# Antibody variants against a putative tRNA methyltransferase

The target is a bacterial putative tRNA (cytidine(34)-2'-O)-methyltransferase.

Target sequence: MPLNIVLVEPEIPQNTGNIVRTCAATGSRLHLVRPLGFSVEDKYLKRSGLDYWNLVDITYYDSFDELREKYKDGLFYYATTKAKKTHSDVEYKDNTFIVFGKETKGLPESLLNANKEYCIRIPMVDIEAARSLNLANSVSIVVYEGLRQLKYPNMR

Starting Fv, with VH and VL each numbered sequentially: VH: QVQLQQSGPRLVRPSQTLSLTCAISGDSITNPDSMWSWIRQSPSRGLEWLGRTEYRGSFTNEYAVSVKSRITVNPDTSRNQFTLQLNSVTPEDTALYYCARWHVDDSGVFSEYWGQGTLVTVSS VL: QSALTQPASVSGSPGQSITISCTGTSSDKEWEQSITWYQQHPDKAPKVLLYYNIFRPSGVSSRFSGSKSGNTASLTISGLQAEDQADYHCSSDLPDEIDVFGGGTKLTVL

This is the structural model for those sequences.
């Protein structure tokens, strides 16, 4: 079954639009935690993902706690550059949630500290100018690792 | 580096058509990440966006309601430029006219360039 | 009259912080669109200070910051300097109009 992508307070509409397209192509569900830094009617969001918006199961939440309460028994991984485990060191199952933070600050430290064993990192070269990836690229990388482990269900 | 060079007449008589050209270097008018706009500025109305053109498989245009009945923005891929045509001008169209590129890359990084500005006077 | 309302002028002394507001005038719909802030010195084209409410282009000082809540957006300039004396414009899409500019705010540094 599908993976679940969670964006906590995303700030740049192009990134969210590109992620919607990735969710459409992969059969993944998208979860958006408010506040968003842009309107869903934003012209750049429409240019990036409007054609795909209706193909994706998108749910909005007023807080991450709301989402977490709805899926108490869910398997959650938290993307951060600070994690010890890589995105490929963990096991992905059907309906796994992968949580990404805002472009400017990532996920709150309180959330990461409460979930240290479930934090994951995309490996990168150790160069200061390259210490983080674009949000949409990060989502695609982690989603396709999860899909690789799940053997690309219903995909050709 | 992107540069926008404006050209066109500085004096236009009432009822005629105002025509300005913006030549682009350092980018292509068919760049899907770029939006190409005309903006004017006058003491009485401040900054006014007039219209834009952008390319996503084909050109699409948007125009400000205030001038929509009189304006055309024409992209020209062979010369890598775009023009403003404003019909039936009156002295109220006297303003400093700018062309501009608004560019947002795949990462959402914004940049812009403005032409040098052309002061157009509409009078007899 | 612009659908985005700015104060006509603000002033401050060097080293102070000042805030310029930009308010949508539609009462029936929430203004959800992001805002762009421009700085314009005399005889020059406007230059972007902030886009998507809070992001600074390369080369723009961190003294410029932004926020948007409800129907009001704000530009804050901390550590005011003489070269900040300029006109400041907000711009946004609105429910009924696209690429609308506010009326502009003249900042005087005393």

Every structure and binding outcome described here is a computational prediction, not a measurement.

## 1. VH D106H/VL F55K

The mutant VH D106H/VL F55K is predicted to bind much more weakly than the starting design, which remains the current lead. VL F55, in CDR-L2, lies against target E11, I12 and T104, while VH D106, in CDR-H3, only grazes target Q14, N15 and N18. Losing the aromatic ring may be costly, but the mutant cannot be placed reliably on the target, and either change could be responsible.

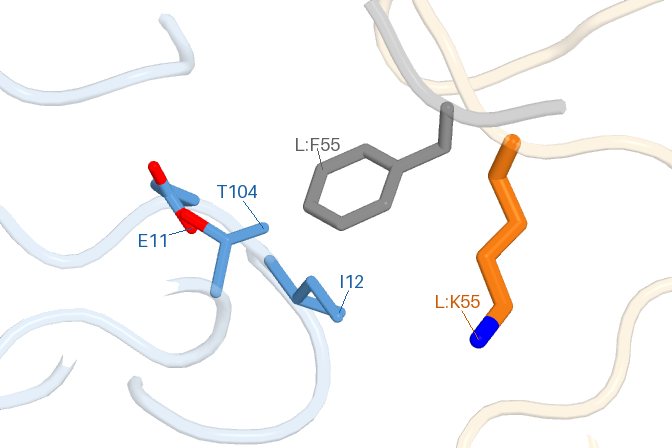
VL F55K is shown with target E11, I12 and T104, with the old side chain gray, the new one orange and target residues blue. These views use one predicted model apiece and draw its polar contacts as dashes; the discussion ignores those that don't recur across predictions.

## 2. VL F55L/D93E

Predicted affinity falls sharply with VL F55L/D93E. Leucine keeps VL position 55 hydrophobic but lacks the flat ring that meets target I12 and T104. Glutamate lengthens an acidic side chain that had only brushed target K43. No dependable complex emerges, so poorer packing is just one possible explanation.

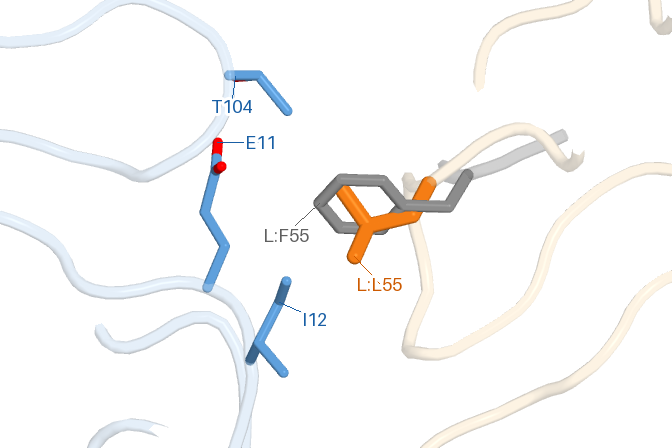
VL F55L appears beside target E11, I12 and T104.

## 3. VH H103N/VL Q33R

VH H103N/VL Q33R is predicted to weaken binding. VH H103 has no persistent contact with the target, whereas VL Q33, in CDR-L1, rests on target S39. A longer, positively charged arginine may fit poorly there, although the mutant's binding geometry is too uncertain to tell.

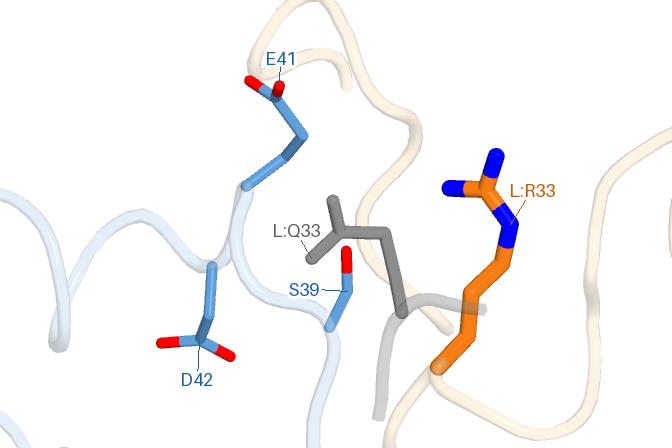
VL Q33R is drawn with target S39, E41 and D42.

## 4. VH H103S/VL Q33R

VH H103S/VL Q33R is also expected to reduce affinity, again without a trustworthy model of the complex. The shared arginine near target S39 is a natural suspect. However, both mutants also remove VH H103, which could help shape CDR-H3 without touching the target.

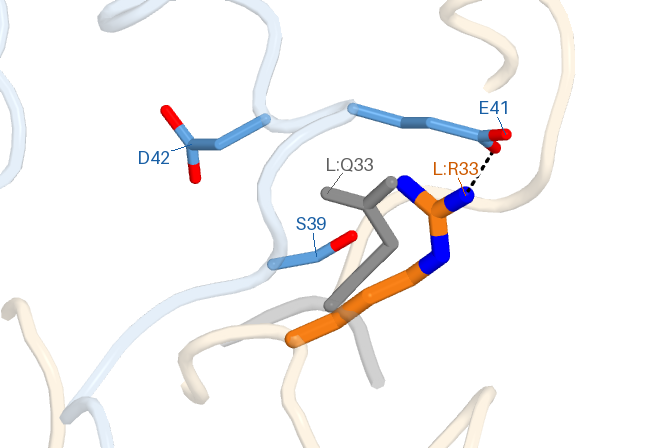
Target S39, E41 and D42 accompany this view of VL Q33R.

## 5. VH M35E/VL Y52F

The mutant VH M35E/VL Y52F is predicted to bind more tightly and becomes the current lead. In CDR-H1, VH M35 simply lay against target K43 and Y44. Glutamate instead forms salt bridges with target K43 and R47 and a hydrogen bond to target Y44, chemistry well suited to this basic helical patch.

VL F52 gives up the tyrosine's hydrogen bond to target Q14 and its contact with I12, but still covers target P13, Q14 and Y44. Elsewhere, VL I54 reaches target E11. The VH P32 backbone hydrogen bond to target R47, the VH V104 contact with target Q14 and the VL D99 salt bridge to target K43 disappear. The new charge pairing plausibly outweighs these losses, though neither change is tested alone.

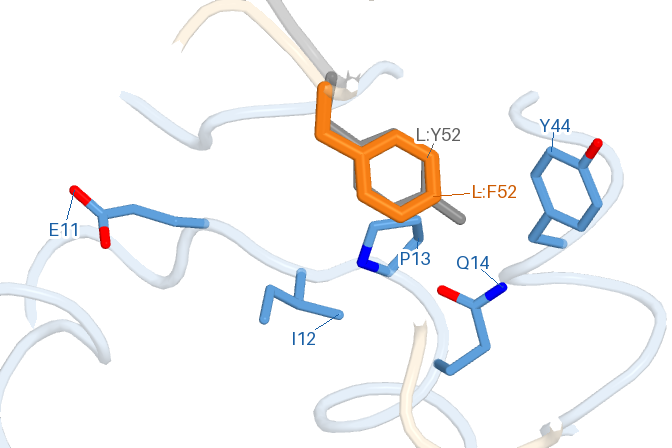
VL Y52F is shown among target E11, I12, P13, Q14 and Y44.

## 6. VL S34Q/F55Q

With VL S34Q/F55Q, predicted affinity falls far below that of the current lead. VL S34 only skims target G37 and D42, and VL F55 covers target E11, I12 and T104. Glutamine adds bulk at the first position and replaces a nonpolar ring with a polar amide at the second. Either could disturb the fit, but the new contacts cannot be assigned reliably.

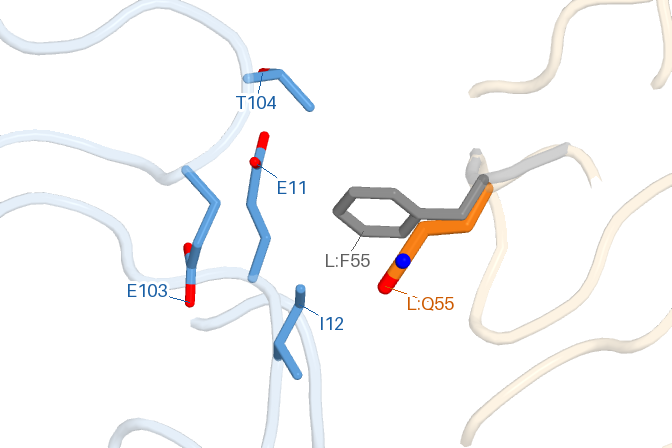
VL F55Q is shown with target E11, I12, E103 and T104, with the mutant superimposed on the earlier design's pose.

## 7. VH V104A/VL I35V

VH V104A/VL I35V is expected to enhance affinity, and both changes pass into the current lead. VH A104 touches target Y44 as valine did, and neither residue at VL position 35 makes lasting contact with the target. VL I54 loses its contact with target E11. These contacts do not explain the gain.

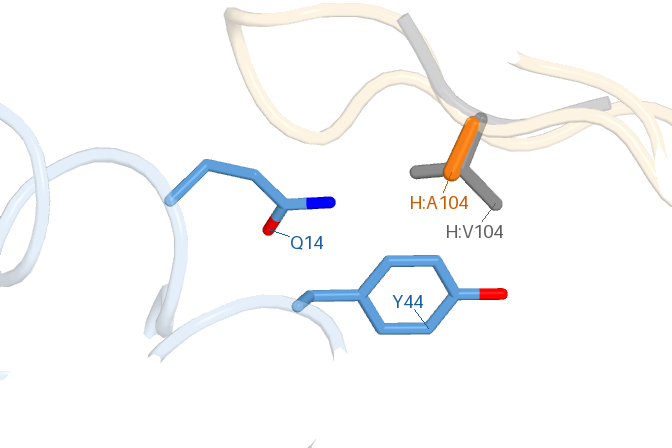
VH V104A appears with target Q14 and Y44.

## 8. VH W102V/A104V

Predicted affinity rises with VH W102V/A104V, making this mutant the current lead. VH W102 had no stable target contact, and its replacement just reaches target Y44. VH position 104 returns to valine, still against that tyrosine. The model also regains the hydrogen bond from VH E35 to target Y44 and the contact between VL I54 and target E11. Removing the bulky tryptophan may let CDR-H3 settle, but the restored valine could contribute too.

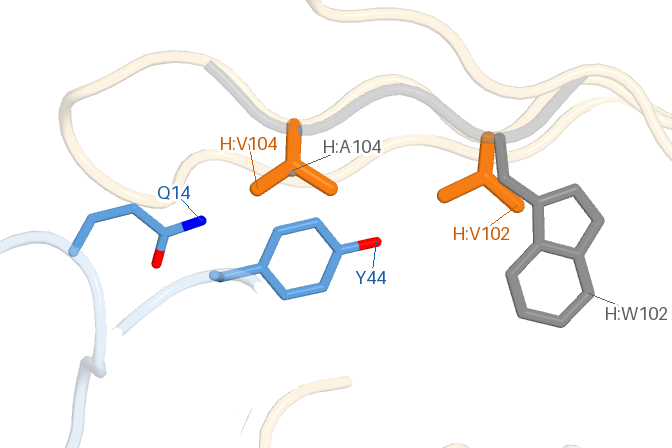
VH W102V/A104V is drawn alongside target Q14 and Y44.

## 9. VL E32P/F55Y

VL E32P/F55Y is predicted to weaken binding greatly. VL E32 sits against target S39, joined to it by a hydrogen bond between their backbones. Proline, which restricts the backbone and has no amide hydrogen, loses that contact. VL Y55 stays against target I12 and T104 and now hydrogen-bonds to E11, a target residue that VL I54 no longer touches.

Contacts appear from VL Q33 to target F38, VL S34 to target D42 and VL E97 to target K43. They apparently cannot offset the lost backbone pairing or any cost of the added hydroxyl.

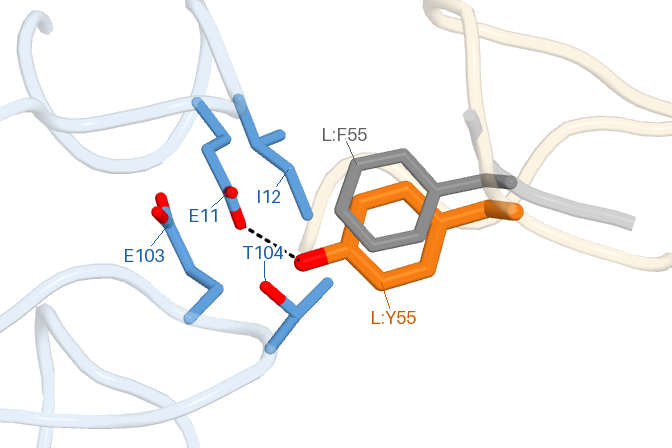
VL F55Y is shown near target E11, I12, E103 and T104.

## 10. VH S107G/VL E32Y

The mutant VH S107G/VL E32Y is predicted to bind far more weakly. Glycine at VH position 107, like serine, makes only glancing contact with target I12, Q14, N15 and N134. VL Y32 loses the hold on target S39, while VL E97 gains contact with target K43. Losing the backbone hydrogen bond probably matters, and glycine may also loosen CDR-H3.

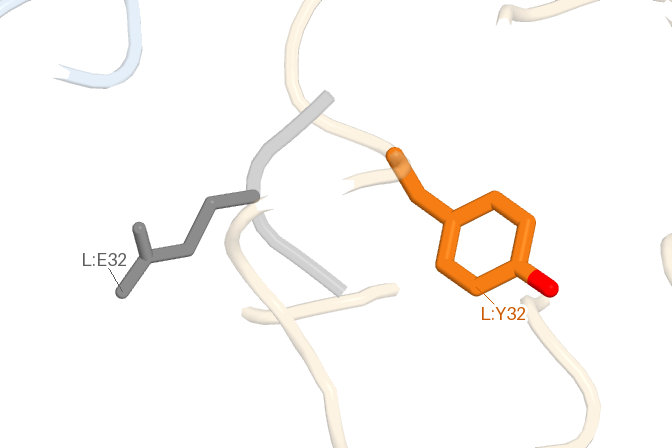
VL E32Y is shown with the old binder superimposed on the new pose and no target residue near enough to draw.

## 11. VL E32R/F52Y

Predicted affinity falls steeply for VL E32R/F52Y. VL R32 keeps the backbone hydrogen bond to target S39, but reverses the charge and no longer nestles against that residue. VL Y52 recovers its hydrogen bond to target Q14 while losing the packing against target I12 and Y44 that phenylalanine has in the current lead. The polar bond seems a poor exchange for packing lost at both positions.

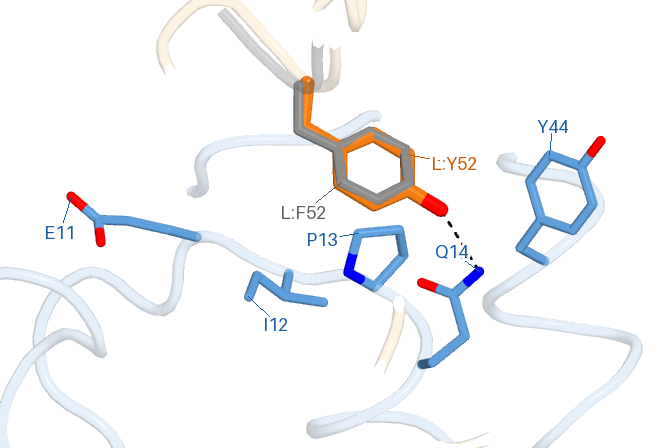
VL F52Y appears among target E11, I12, P13, Q14 and Y44.

## 12. VH G108V/VL F52Y

VH G108V/VL F52Y is expected to reduce affinity substantially. VH V108 presses against target I12 and Q14, which glycine scarcely reached, and the backbone hydrogen bond from VH D106 to target N18 is lost. VL Y52 again trades packing on target I12 and Y44 for a hydrogen bond to Q14. A branched side chain may distort CDR-H3, but its effect cannot be separated from the tyrosine's.

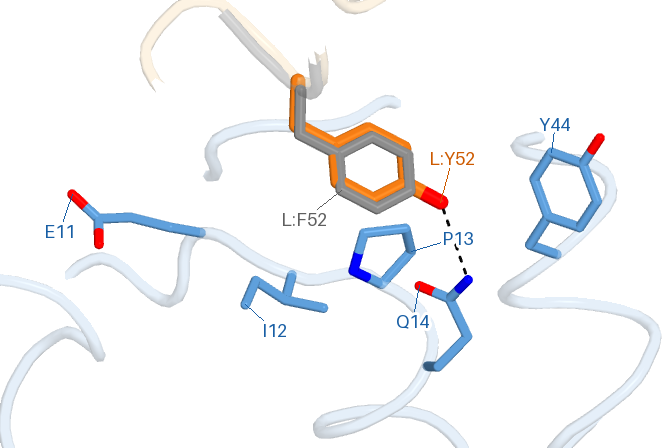
Target E11, I12, P13, Q14 and Y44 are drawn around VL F52Y.

## 13. VH V104F/G108A

With VH V104F/G108A, the antibody is predicted to bind much more weakly. VH F104 extends beyond target Y44 to I12 and Q14, and VH A108 meets target I12. VH D105 and D106 gain hydrogen bonds to target Q14, and VL F55 reaches target E103, but VL F52 loses its contact with target Q14. The added bulk may crowd a surface that VL already covers, so extra contacts need not mean a better fit.

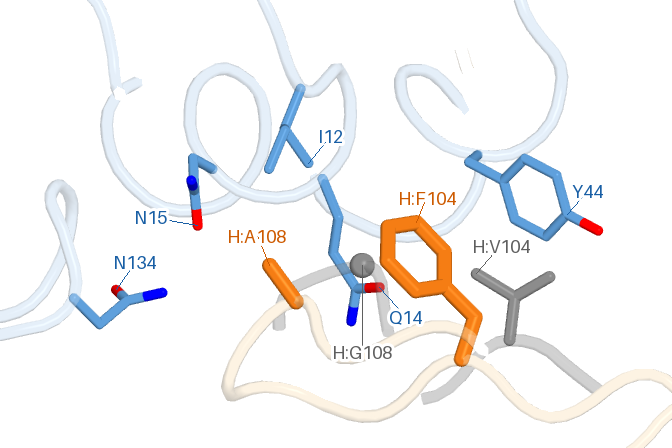
VH V104F/G108A is shown with target I12, Q14, N15, Y44 and N134.

## 14. VH S107D/VL E32Y

VH S107D/VL E32Y is predicted to weaken binding. VH D107 gains a hydrogen bond to target N134, while VL Y32 again lets go of target S39. VL E30 now makes a backbone hydrogen bond to that serine, VL Q33 meets target F38, and VL E97 meets target K43. The penalty is smaller than in mutant 10, which differs only at VH position 107. Aspartate thus appears preferable to glycine in this background, perhaps through the added hydrogen bonds.

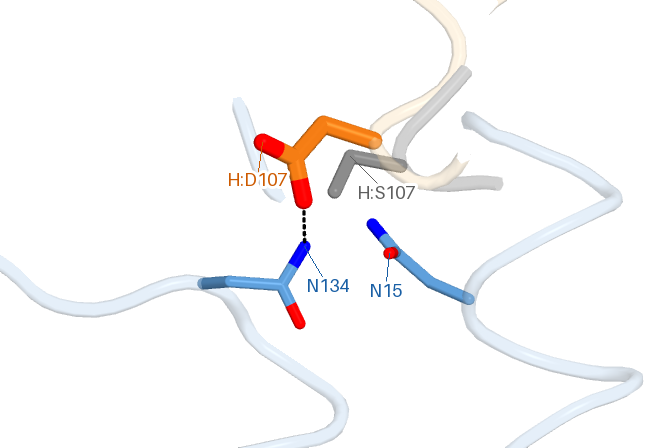
VH S107D is drawn beside target N15 and N134.

## 15. VH G108V/VL I54K

For VH G108V/VL I54K, predicted affinity falls markedly. VL K54 retains isoleucine's contacts with target E11 and T104 and adds a salt bridge to E11, while VL F55 reaches target E103. VH V108 again presses on target I12 and Q14, and VH D106 again loses its backbone hydrogen bond to target N18. This repeated loss casts suspicion on the valine, though the lysine could also carry a cost.

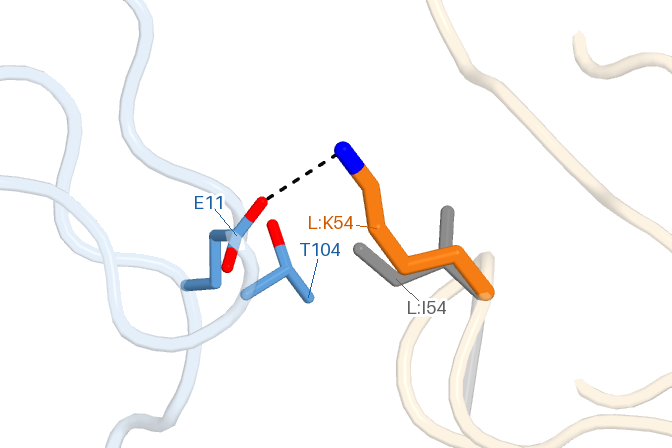
VL I54K appears with target E11 and T104.

## 16. VH R52W/VL E32T

VH R52W/VL E32T is expected to reduce affinity, so the current lead stands. In CDR-H2, tryptophan removes a positive charge close to target K43 but makes no consistent target contact itself. VL T32 preserves both the packing and the backbone hydrogen bond with target S39. Relieving a like-charge pairing would ordinarily help, so the contacts leave this result unexplained.

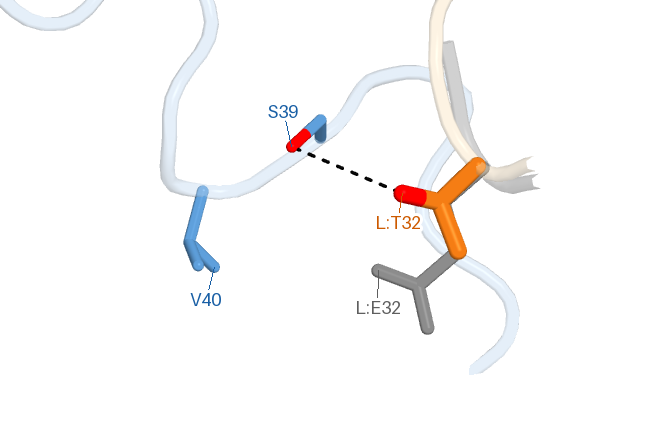
VL E32T is shown next to target S39 and V40.

## The resulting design

Mutant 8 is the best overall and is predicted to bind much more tightly than the starting design. It carries VH M35E/W102V and VL I35V/Y52F, with VH position 104 back at its original valine.

Final sequence: VH: QVQLQQSGPRLVRPSQTLSLTCAISGDSITNPDSEWSWIRQSPSRGLEWLGRTEYRGSFTNEYAVSVKSRITVNPDTSRNQFTLQLNSVTPEDTALYYCARVHVDDSGVFSEYWGQGTLVTVSS VL: QSALTQPASVSGSPGQSITISCTGTSSDKEWEQSVTWYQQHPDKAPKVLLYFNIFRPSGVSSRFSGSKSGNTASLTISGLQAEDQADYHCSSDLPDEIDVFGGGTKLTVL

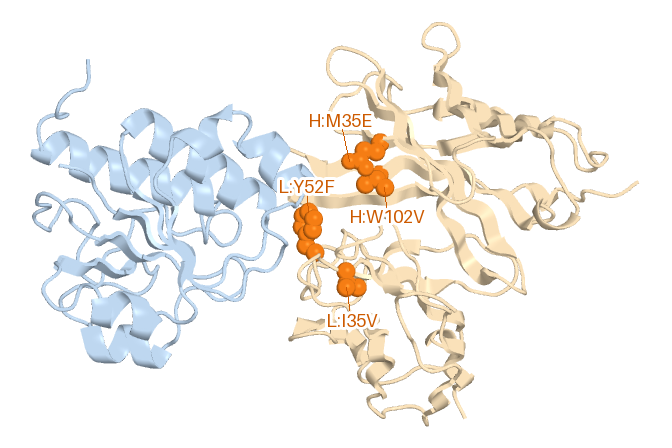
The whole final complex shows the target in pale blue, the binder in pale orange and side chains that differ from the start as orange spheres.

## What this target wants from a binder

At the target helix bearing K43, Y44 and R47, the predictions favor acidic partners: VH E35 pairs with both basic residues, and VH E54 with the arginine. They also favor compact hydrophobic residues near target Y44, as with valine at VH positions 102 and 104.

Across target E11 to Q14 and T104, the favored surface is nonpolar and comes from VL F52, I54 and F55, with VL N53 hydrogen-bonding to the target G37 backbone. At target S39, the predictions favor VL E32 and Q33, combining close packing with a hydrogen bond between backbones.

The predictions argue against replacing VL F55, E32 or Q33, restoring tyrosine at VL position 52, or adding bulk at VH positions 104 and 108. Glycine at VH position 108 may help preserve the VH D106 backbone bond to target N18. Because every mutant combines changes, these preferences for individual positions remain inferences.